Substitutions in a minibinder against a Streptomyces IPT/TIG domain

The target was the IPT/TIG domain-containing protein from Streptomyces scopuliridis.

Target sequence: MTVTTPGGNSNPEPFFYVNAPWVTSVSPAAGQFVGGGSVTITGLNLATVQAVDFGSNAGTITGVSDTTVTVTVPRADSVGTVPVTVIQSPGGNTDMPSAYTCLAGPGI

Starting binder: SGYDVEVEEDDKGRVIIRVVNKNNPMDAVVFMFPPEMLGPGALGKKLSKKQLAMIREVVLRMLEENGGLTPQEAREVVREVLEKLN

Computed backbone of the complex, before any changes:
């Protein structure tokens, strides 16, 4: 009688989502298109995050914990909404579609 | 309330909630709940009490802690979120 399983080799779908970055919110979700503001991304399994992209432009990470990432927003290519992508290495990317709105600056 | 609340579901079944101050569009918070949490077609059905409680807790906490809303403002926004979800 042998447990032919390699032991602990259960690979249920819930286990993978528990270990991957899981992004719940972005706050503030808008800012001036020139960038420079600080944004907090909240979720689970965020401690190994390596990068946060706003559209195709990388933000500057200023803090990381299991539940938060703080990041300085980069200059945007244009006004409008962009996805926020959390990049974990190893692992993968988690995106929040249309999660950040780049606004025209004060129009003086 | 002083906040606009928009709730939508994308083509991957993710529920996206946008909370935006009517008088300051830079004062905004976006939430995402994946279909693993809420099931597909969440906006077209009645969510369970457990699902609604989890959304309420997450949204309320984040609005107060990271969004800068007063507890009273956060409760009003959460009520609108829950109404729009079901």
């Amino acid at each position: 009688m042998t447990v032919t399983t390699p032991g602990g080799n259960s690979n249920p779908e819930p286990f993978f989502y528990v270990n991957a970055p899981w992004v719940t919110s972005v706050s503030p979700a808008a800012g001036q298109f020139v960038g420079g503001g600080s944004v907090t991304i909240t979720g689970l399994n965020l401690a190994t995050v390596q990068a946060v992209d706003f559209g195709s432009n990388a933000g500057t990470i200023t803090g990381v914990s299991d539940t938060t990432v703080t990041v300085t927003v980069p200059r945007a290519d244009s006004v409008g909404t962009v996805p926020v992508t959390v990049i974990q290495s190893p692992g993968g990317n988690t995106d929040m579609p249309s999660a950040y709105t780049c606004l025209a600056g004060p129009g003086i | 309330s002083g906040y606009d609340v928009e709730v939508e579901e994308d083509d991957k079944g993710r529920v996206i909630i946008r909370v935006v101050n009517k008088n300051n569009p830079m004062d905004a918070v976006v939430f995402m709940f994946p279909p693993e949490m809420l099931g597909p077609g969440a906006l077209g059905k009645k969510l369970s009490k457990k699902q609604l409680a989890m959304i309420r807790e997450v949204v309320l906490r984040m609005l107060e802690e990271n969004g800068g809303l007063t507890p009273q403002e956060a409760r009003e926004v959460v009520r609108e979120v829950l109404e729009k979800l079901n």

Every structure and binding effect described here was predicted by computer, not measured.

1. The starting binder, our first template, received p.Arg14Glu + p.Met26His + p.Val30Met. Its Arg14 had formed a salt bridge with target Asp95, Met26 had touched target Gly31, Gln32 and Leu103, and Val30 had paired backbones with target Val26. Carrying these substitutions, the binder formed a far weaker predicted interaction than the template. No reliable pose emerged. Glutamate may have repelled Asp95, but no substitution was isolated.

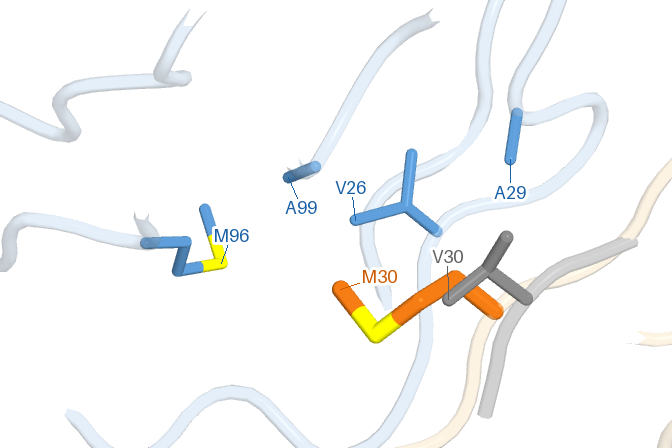
The p.Val30Met site with target Val26, Ala29, Met96 and Ala99, showing the old side chain in gray, the new in orange and the target's residues in blue. Each close-up shows one of several predicted models, with close polar atoms joined by dashes; the description keeps to bonds found in a majority of the models.

2. Next came p.Arg18Trp + p.Pro34Glu + p.Met37Gln. Binder Arg18 had hydrogen-bonded to the backbone of target Ser98, while loop residues Pro34 and Met37 had rested on target Trp22. In this binder, the set sharply reduced predicted binding. Its placement was uncertain, perhaps because it lost both the arginine and nonpolar cover for Trp22.

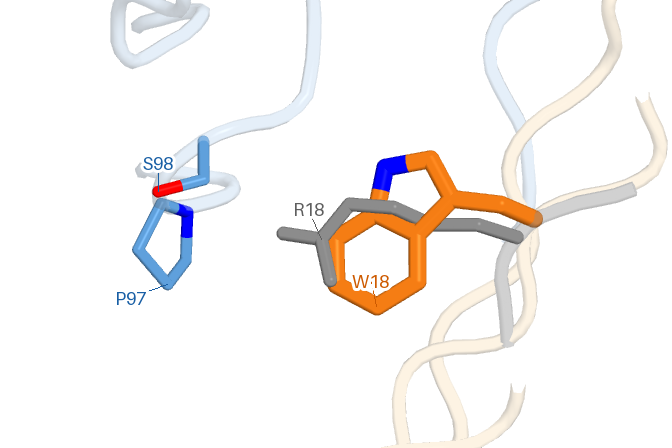
The p.Arg18Trp site with target Pro97 and Ser98.

3. In p.Arg18Asp + p.Met26Ser + p.Phe33Trp, the binder's Ser98 and Leu103 contacts on the target were changed again, along with Phe33, which had grazed target Thr24. As long as these were included, the binder was expected to fall far short of the template. It found no convincing pose; plausibly, the shorter aspartate and serine could not reach the old partners.

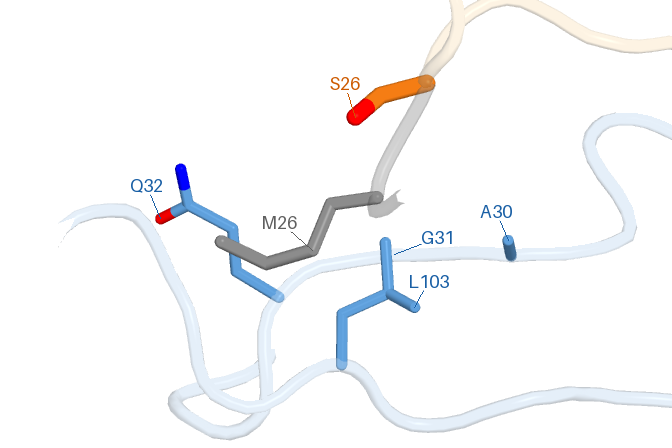
The p.Met26Ser site with target Ala30, Gly31, Gln32 and Leu103.

4. We turn to p.Met26Asp + p.Ala28Trp + p.Phe31His + p.Asn66His. Besides Met26, this replaced Ala28 and Phe31 of the binder's third strand, against target Ala29 and Ser25, and helix residue Asn66, hydrogen-bonded to target Ser27 and Thr42. The modelled interaction was much weaker than the template's. No dependable pose remained, and tryptophan crowding the paired strands was one possible cause.

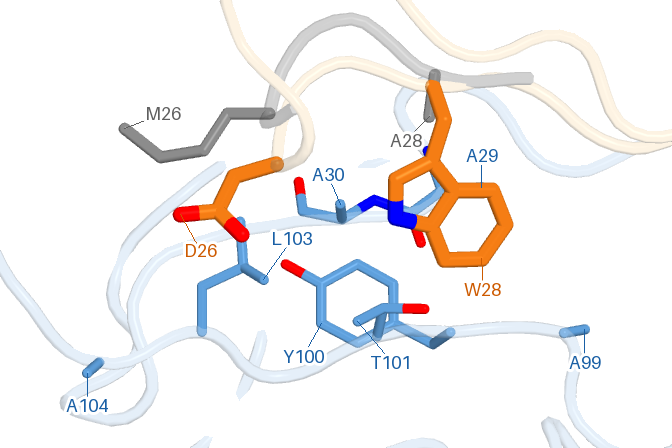
The p.Ala28Trp + p.Met26Asp sites, laid onto the earlier design's pose, with target Ala29, Ala30 and Leu103 among the residues drawn.

5. With p.Met62Asp, the binder exchanged a helix residue that had leaned on target Thr42. The substitution boosted predicted binding, and this candidate became the template. Asp62 hydrogen-bonded to target Ser25, suggesting that a short polar side chain suited this hydroxyl-rich surface better than methionine.

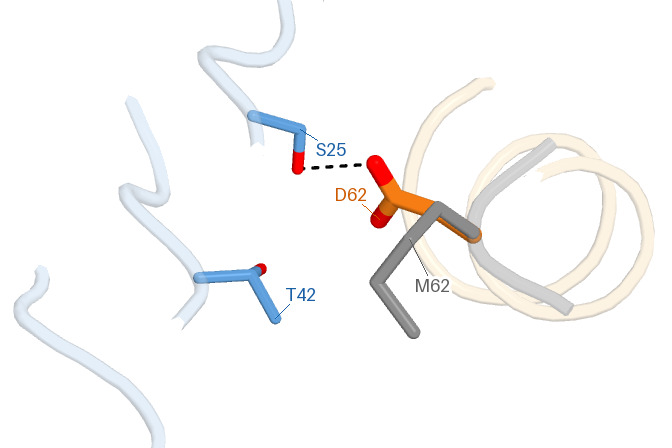
The p.Met62Asp site with target Ser25 and Thr42.

6. Then came p.Ala28Leu + p.Glu36Gly + p.Asp62Tyr, replacing the binder's alanine against target Ala29, a loop glutamate skimming target Phe16 and Trp22, and the new aspartate. With these included, the binder was predicted to underperform the template badly. Leu28 also reached target Ala30, Gly36 made no lasting contact, and Tyr62 bonded to target Ser27 instead of Ser25. Binder Arg14 lost its salt bridge, so the added bulk may have shifted the fit.

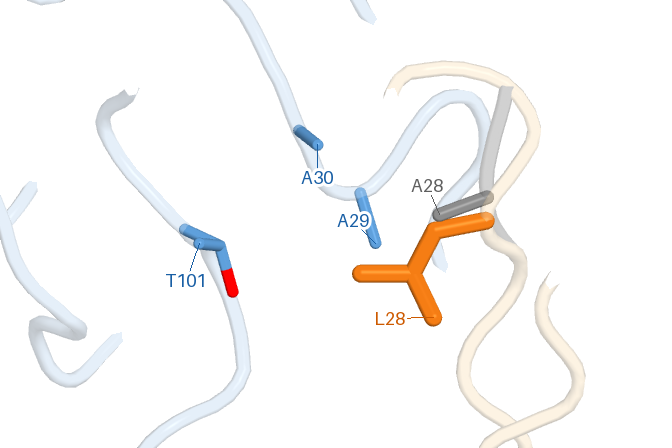
The p.Ala28Leu site with target Ala29, Ala30 and Thr101.

7. The substitution p.Glu6Val lay in the binder's first strand, where glutamate had made no stable target contact. Carrying it, the binder formed a predicted interaction that roughly matched the template's. Valine also stayed clear of the target, which probably explained the indifference. The template was kept.

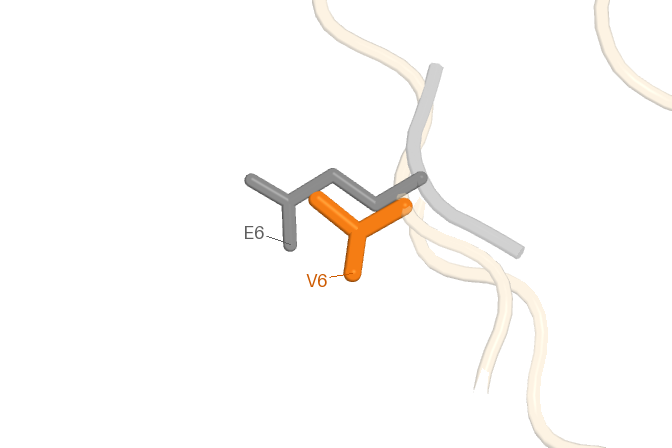
The p.Glu6Val site, with no target residue near enough to draw.

8. In p.Val30Pro, the outgoing valine had paired backbones with target Val26 and nestled against target Ala29 and Ala99. This substitution greatly reduced predicted binding. The binder had no trustworthy pose. Proline lacks an amide hydrogen and distorts strands, so it probably broke the pairing.

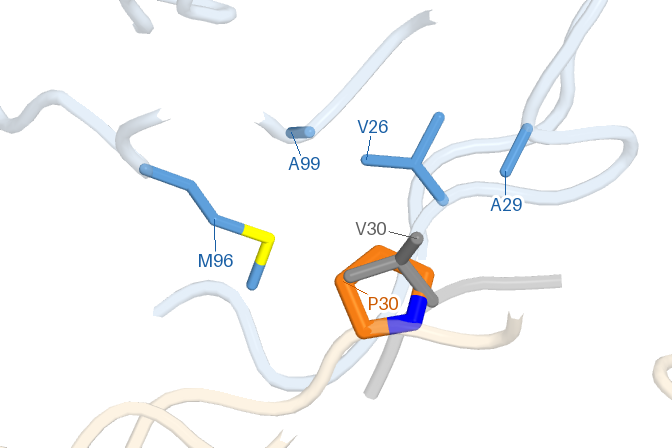
The p.Val30Pro site with target Val26, Ala29, Met96 and Ala99.

9. Nearby, p.Ala28Thr replaced the binder alanine that had backbone-bonded to target Ala29 and lain against it. As long as threonine was present, the binder was expected to underperform the template. Both contacts survived, leaving the loss unexplained, although a preference for small residues would also fit the tryptophan and leucine candidates.

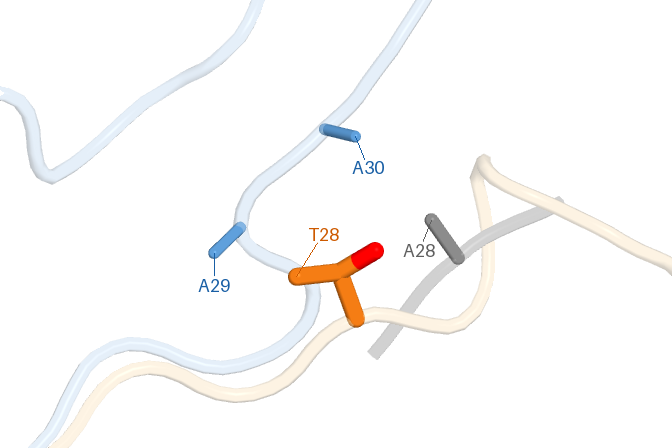
The p.Ala28Thr site with target Ala29 and Ala30.

10. With p.Lys50Glu, a charge was reversed at a binder helix position without persistent target contact. The computed interaction was about as strong as the template's. Glu50 likewise stayed off the interface, and although binder Arg18 gained a bond to the backbone of target Pro97, the template stood.

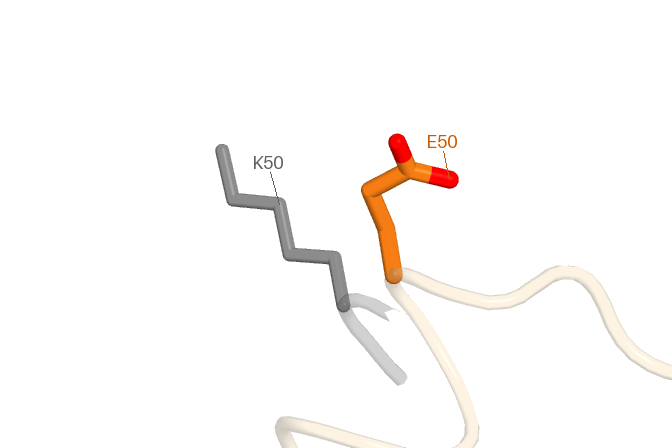
The p.Lys50Glu site, with no target residue near enough to draw.

11. Consider p.Arg14Lys + p.Phe33Met + p.Asn66Asp + p.Gly67Asp. Binder Arg14 had engaged target Asp95 and Pro97, Asn66 had met target Ser27, Thr40 and Thr42, and Phe33 and Gly67 had brushed target Thr24 and Ser27. The set hardly altered predicted binding and was not retained. Lys14 only grazed the arginine's partners and the other new residues made no lasting contact, so the old contacts were apparently dispensable here.

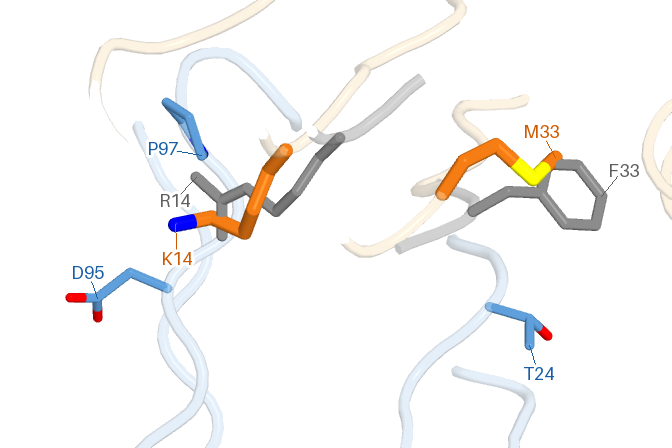
The p.Arg14Lys + p.Phe33Met sites with target Thr24, Asp95 and Pro97.

12. In p.Arg14Lys + p.Phe31Tyr + p.Glu36Thr + p.Asp62Ser, binder Arg14 and Glu36 changed again, together with Phe31 and Asp62, both partners of target Ser25. With these included, the binder was predicted to track the template closely, and the template stayed. Lys14 bonded to the backbone of target Asp95, Tyr31 still met Ser25, and Thr36 skimmed target Trp22. Ser62 lost contact and binder Asn66 lost its hydrogen bonds, but binder Met32 reached target Val23, perhaps compensating.

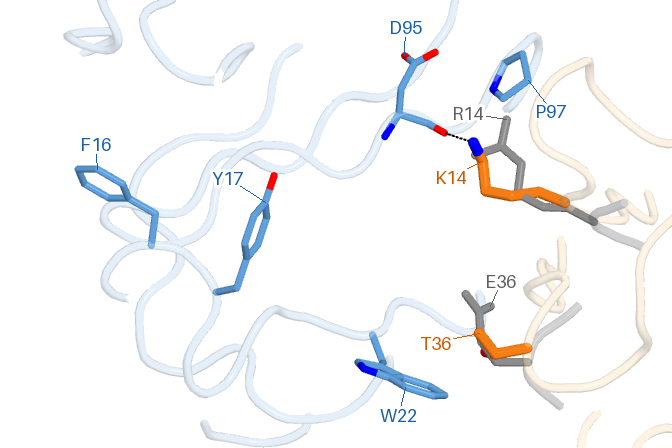
The p.Arg14Lys + p.Glu36Thr sites with target Phe16, Tyr17, Trp22, Asp95 and Pro97.

13. Next was p.Val29Met + p.Met37Lys + p.Asn66Gln. Binder Val29 had touched target Ser27, Met37 target Trp22, and Asn66 target Ser27, Thr40 and Thr42. Carrying these, the binder formed a stronger predicted interaction and became the template. The new residues kept those partners, except Thr42. Binder Phe33 and Met54 now met Trp22, and Val58 met target Thr24. This broader packing may explain the gain, though no single substitution could be credited.

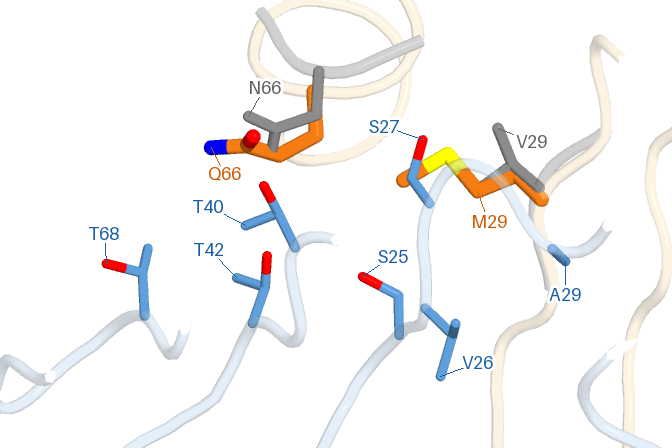
The p.Asn66Gln + p.Val29Met sites with target Ser27, Thr40 and Thr42 among the residues drawn.

14. In p.Glu6Val + p.Gly13Asn + p.Pro25Ile + p.Thr70Ser, only the binder's loop residue Pro25 had held a target contact, with Leu103. The set boosted predicted binding and gave us a new template. Ile25 kept that contact while the others stayed off the interface. Isoleucine may have suited the nonpolar leucine better, but the contacts did not settle the cause.

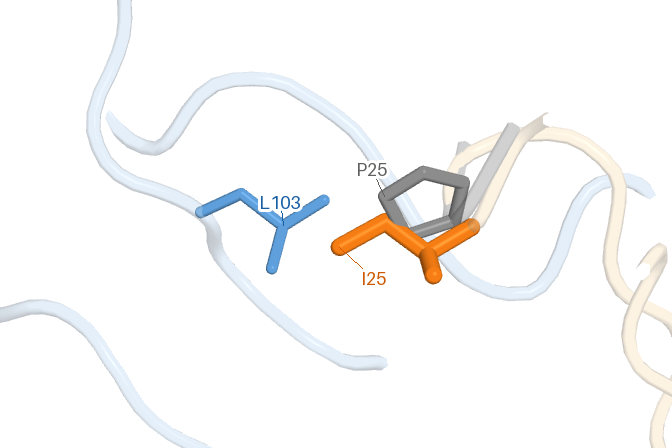
The p.Pro25Ile site with target Leu103.

15. Then came p.Met29Arg + p.Val30Tyr + p.Val58Leu + p.Gly67Ala. Binder Met29 and Gly67 had lain by target Ser27, Val30 against target Ala29 and Ala99, and Val58 on target Trp22 and Thr24. With these included, the binder was expected to underperform the template. Arg29 and Leu58 kept their partners, Ala67 had none, and Tyr30 stretched to target Met96 and Pro97. Binder Asp62 gained a bond to Ser27 but lost one to Thr24 and its packing on target Ser25 and Thr42, suggesting a displaced helix.

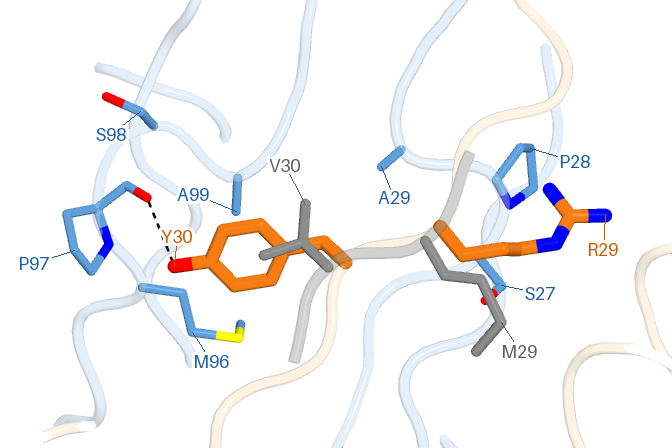
The p.Val30Tyr + p.Met29Arg sites with target Ser27, Ala29, Met96, Pro97 and Ala99 among the residues drawn.

16. The substitution p.Phe31Tyr added a hydroxyl to the binder ring lying on target Ser25. The predicted interaction was far weaker than the template's. Tyr31 stayed on Ser25, but binder Met54 left target Trp22, and Val58 and Asp62 lost contacts with target Thr24. The hydroxyl may have disturbed helix packing that arose after candidate 12, where tyrosine was tolerated alongside other substitutions.

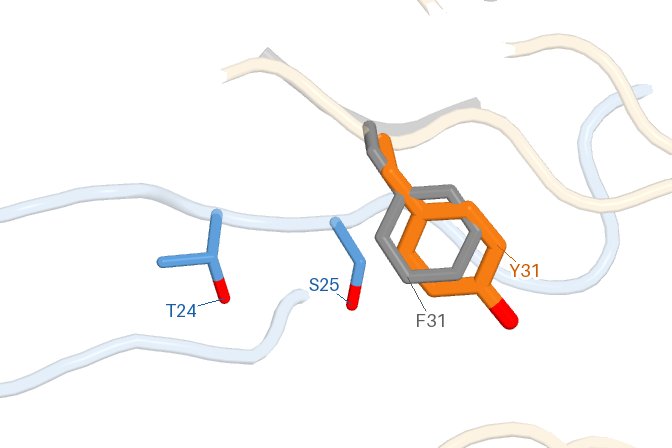
The p.Phe31Tyr site with target Thr24 and Ser25.

17. In p.Met29Gln + p.Phe31His + p.Asp62Gln, binder Met29 had touched target Ser27, Phe31 target Ser25, and Asp62 target Thr24, Ser25 and Thr42. The set sharply reduced predicted binding. No credible pose remained, possibly because strand packing and the aspartate's hydrogen bonds were disturbed together.

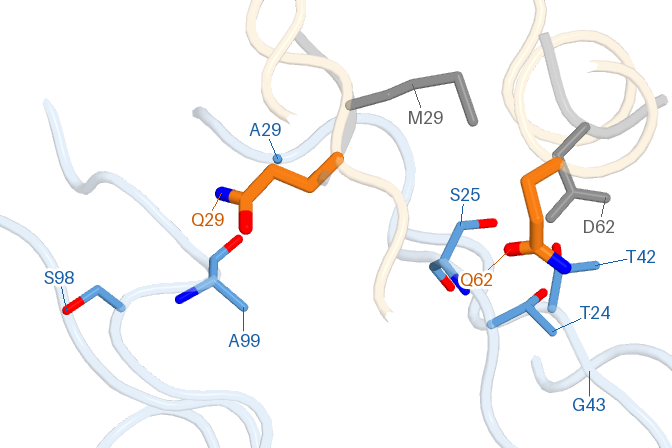
The p.Asp62Gln + p.Met29Gln sites, laid onto the earlier design's pose, with target Thr24, Ser25 and Thr42 among the residues drawn.

The best design was candidate 14, which also carried the substitutions of candidates 5 and 13. It was predicted to bind far better than the starting binder, with a confidently modelled interface.

Final binder: SGYDVVVEEDDKNRVIIRVVNKNNIMDAMVFMFPPEKLGPGALGKKLSKKQLAMIREVVLRDLEEQGGLSPQEAREVVREVLEKLN

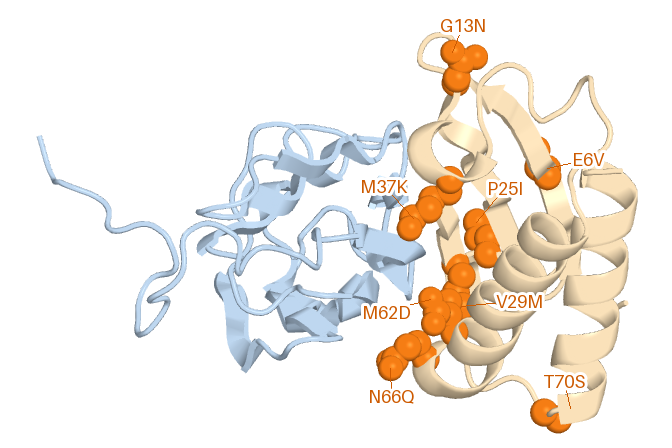
The final complex, with the target pale blue, the binder pale orange and side chains differing from the start as orange spheres.

So what did this target want? The predictions favored a binder strand pairing through Ala28, Val30 and Met32 with the backbone of target Ala29, Val26 and Thr24, with a small residue at 28, a compact nonpolar one at 30 and phenylalanine at 31. On the binder's helix, they favored a short polar residue at 62, with aspartate bonding to target Thr24 and Ser25.

The best design also covered target Trp22 with Phe33, Met54, Val58 and Lys37, met target Ser27 with Met29 and Gln66, and laid nonpolar Ile25 and Met26 against target Leu103, Gly31 and Gln32. Its Arg14 and Arg18 engaged target Asp95 and Ser98, though lysine was tolerated at 14.

On the binder, the predictions argued against proline at 30, threonine at 28 and, once the helix had packed, tyrosine at 31. Larger residues at 28, polar ones at 26 and replacements for Arg18 also fared poorly, but only in combinations, so those warnings were less certain.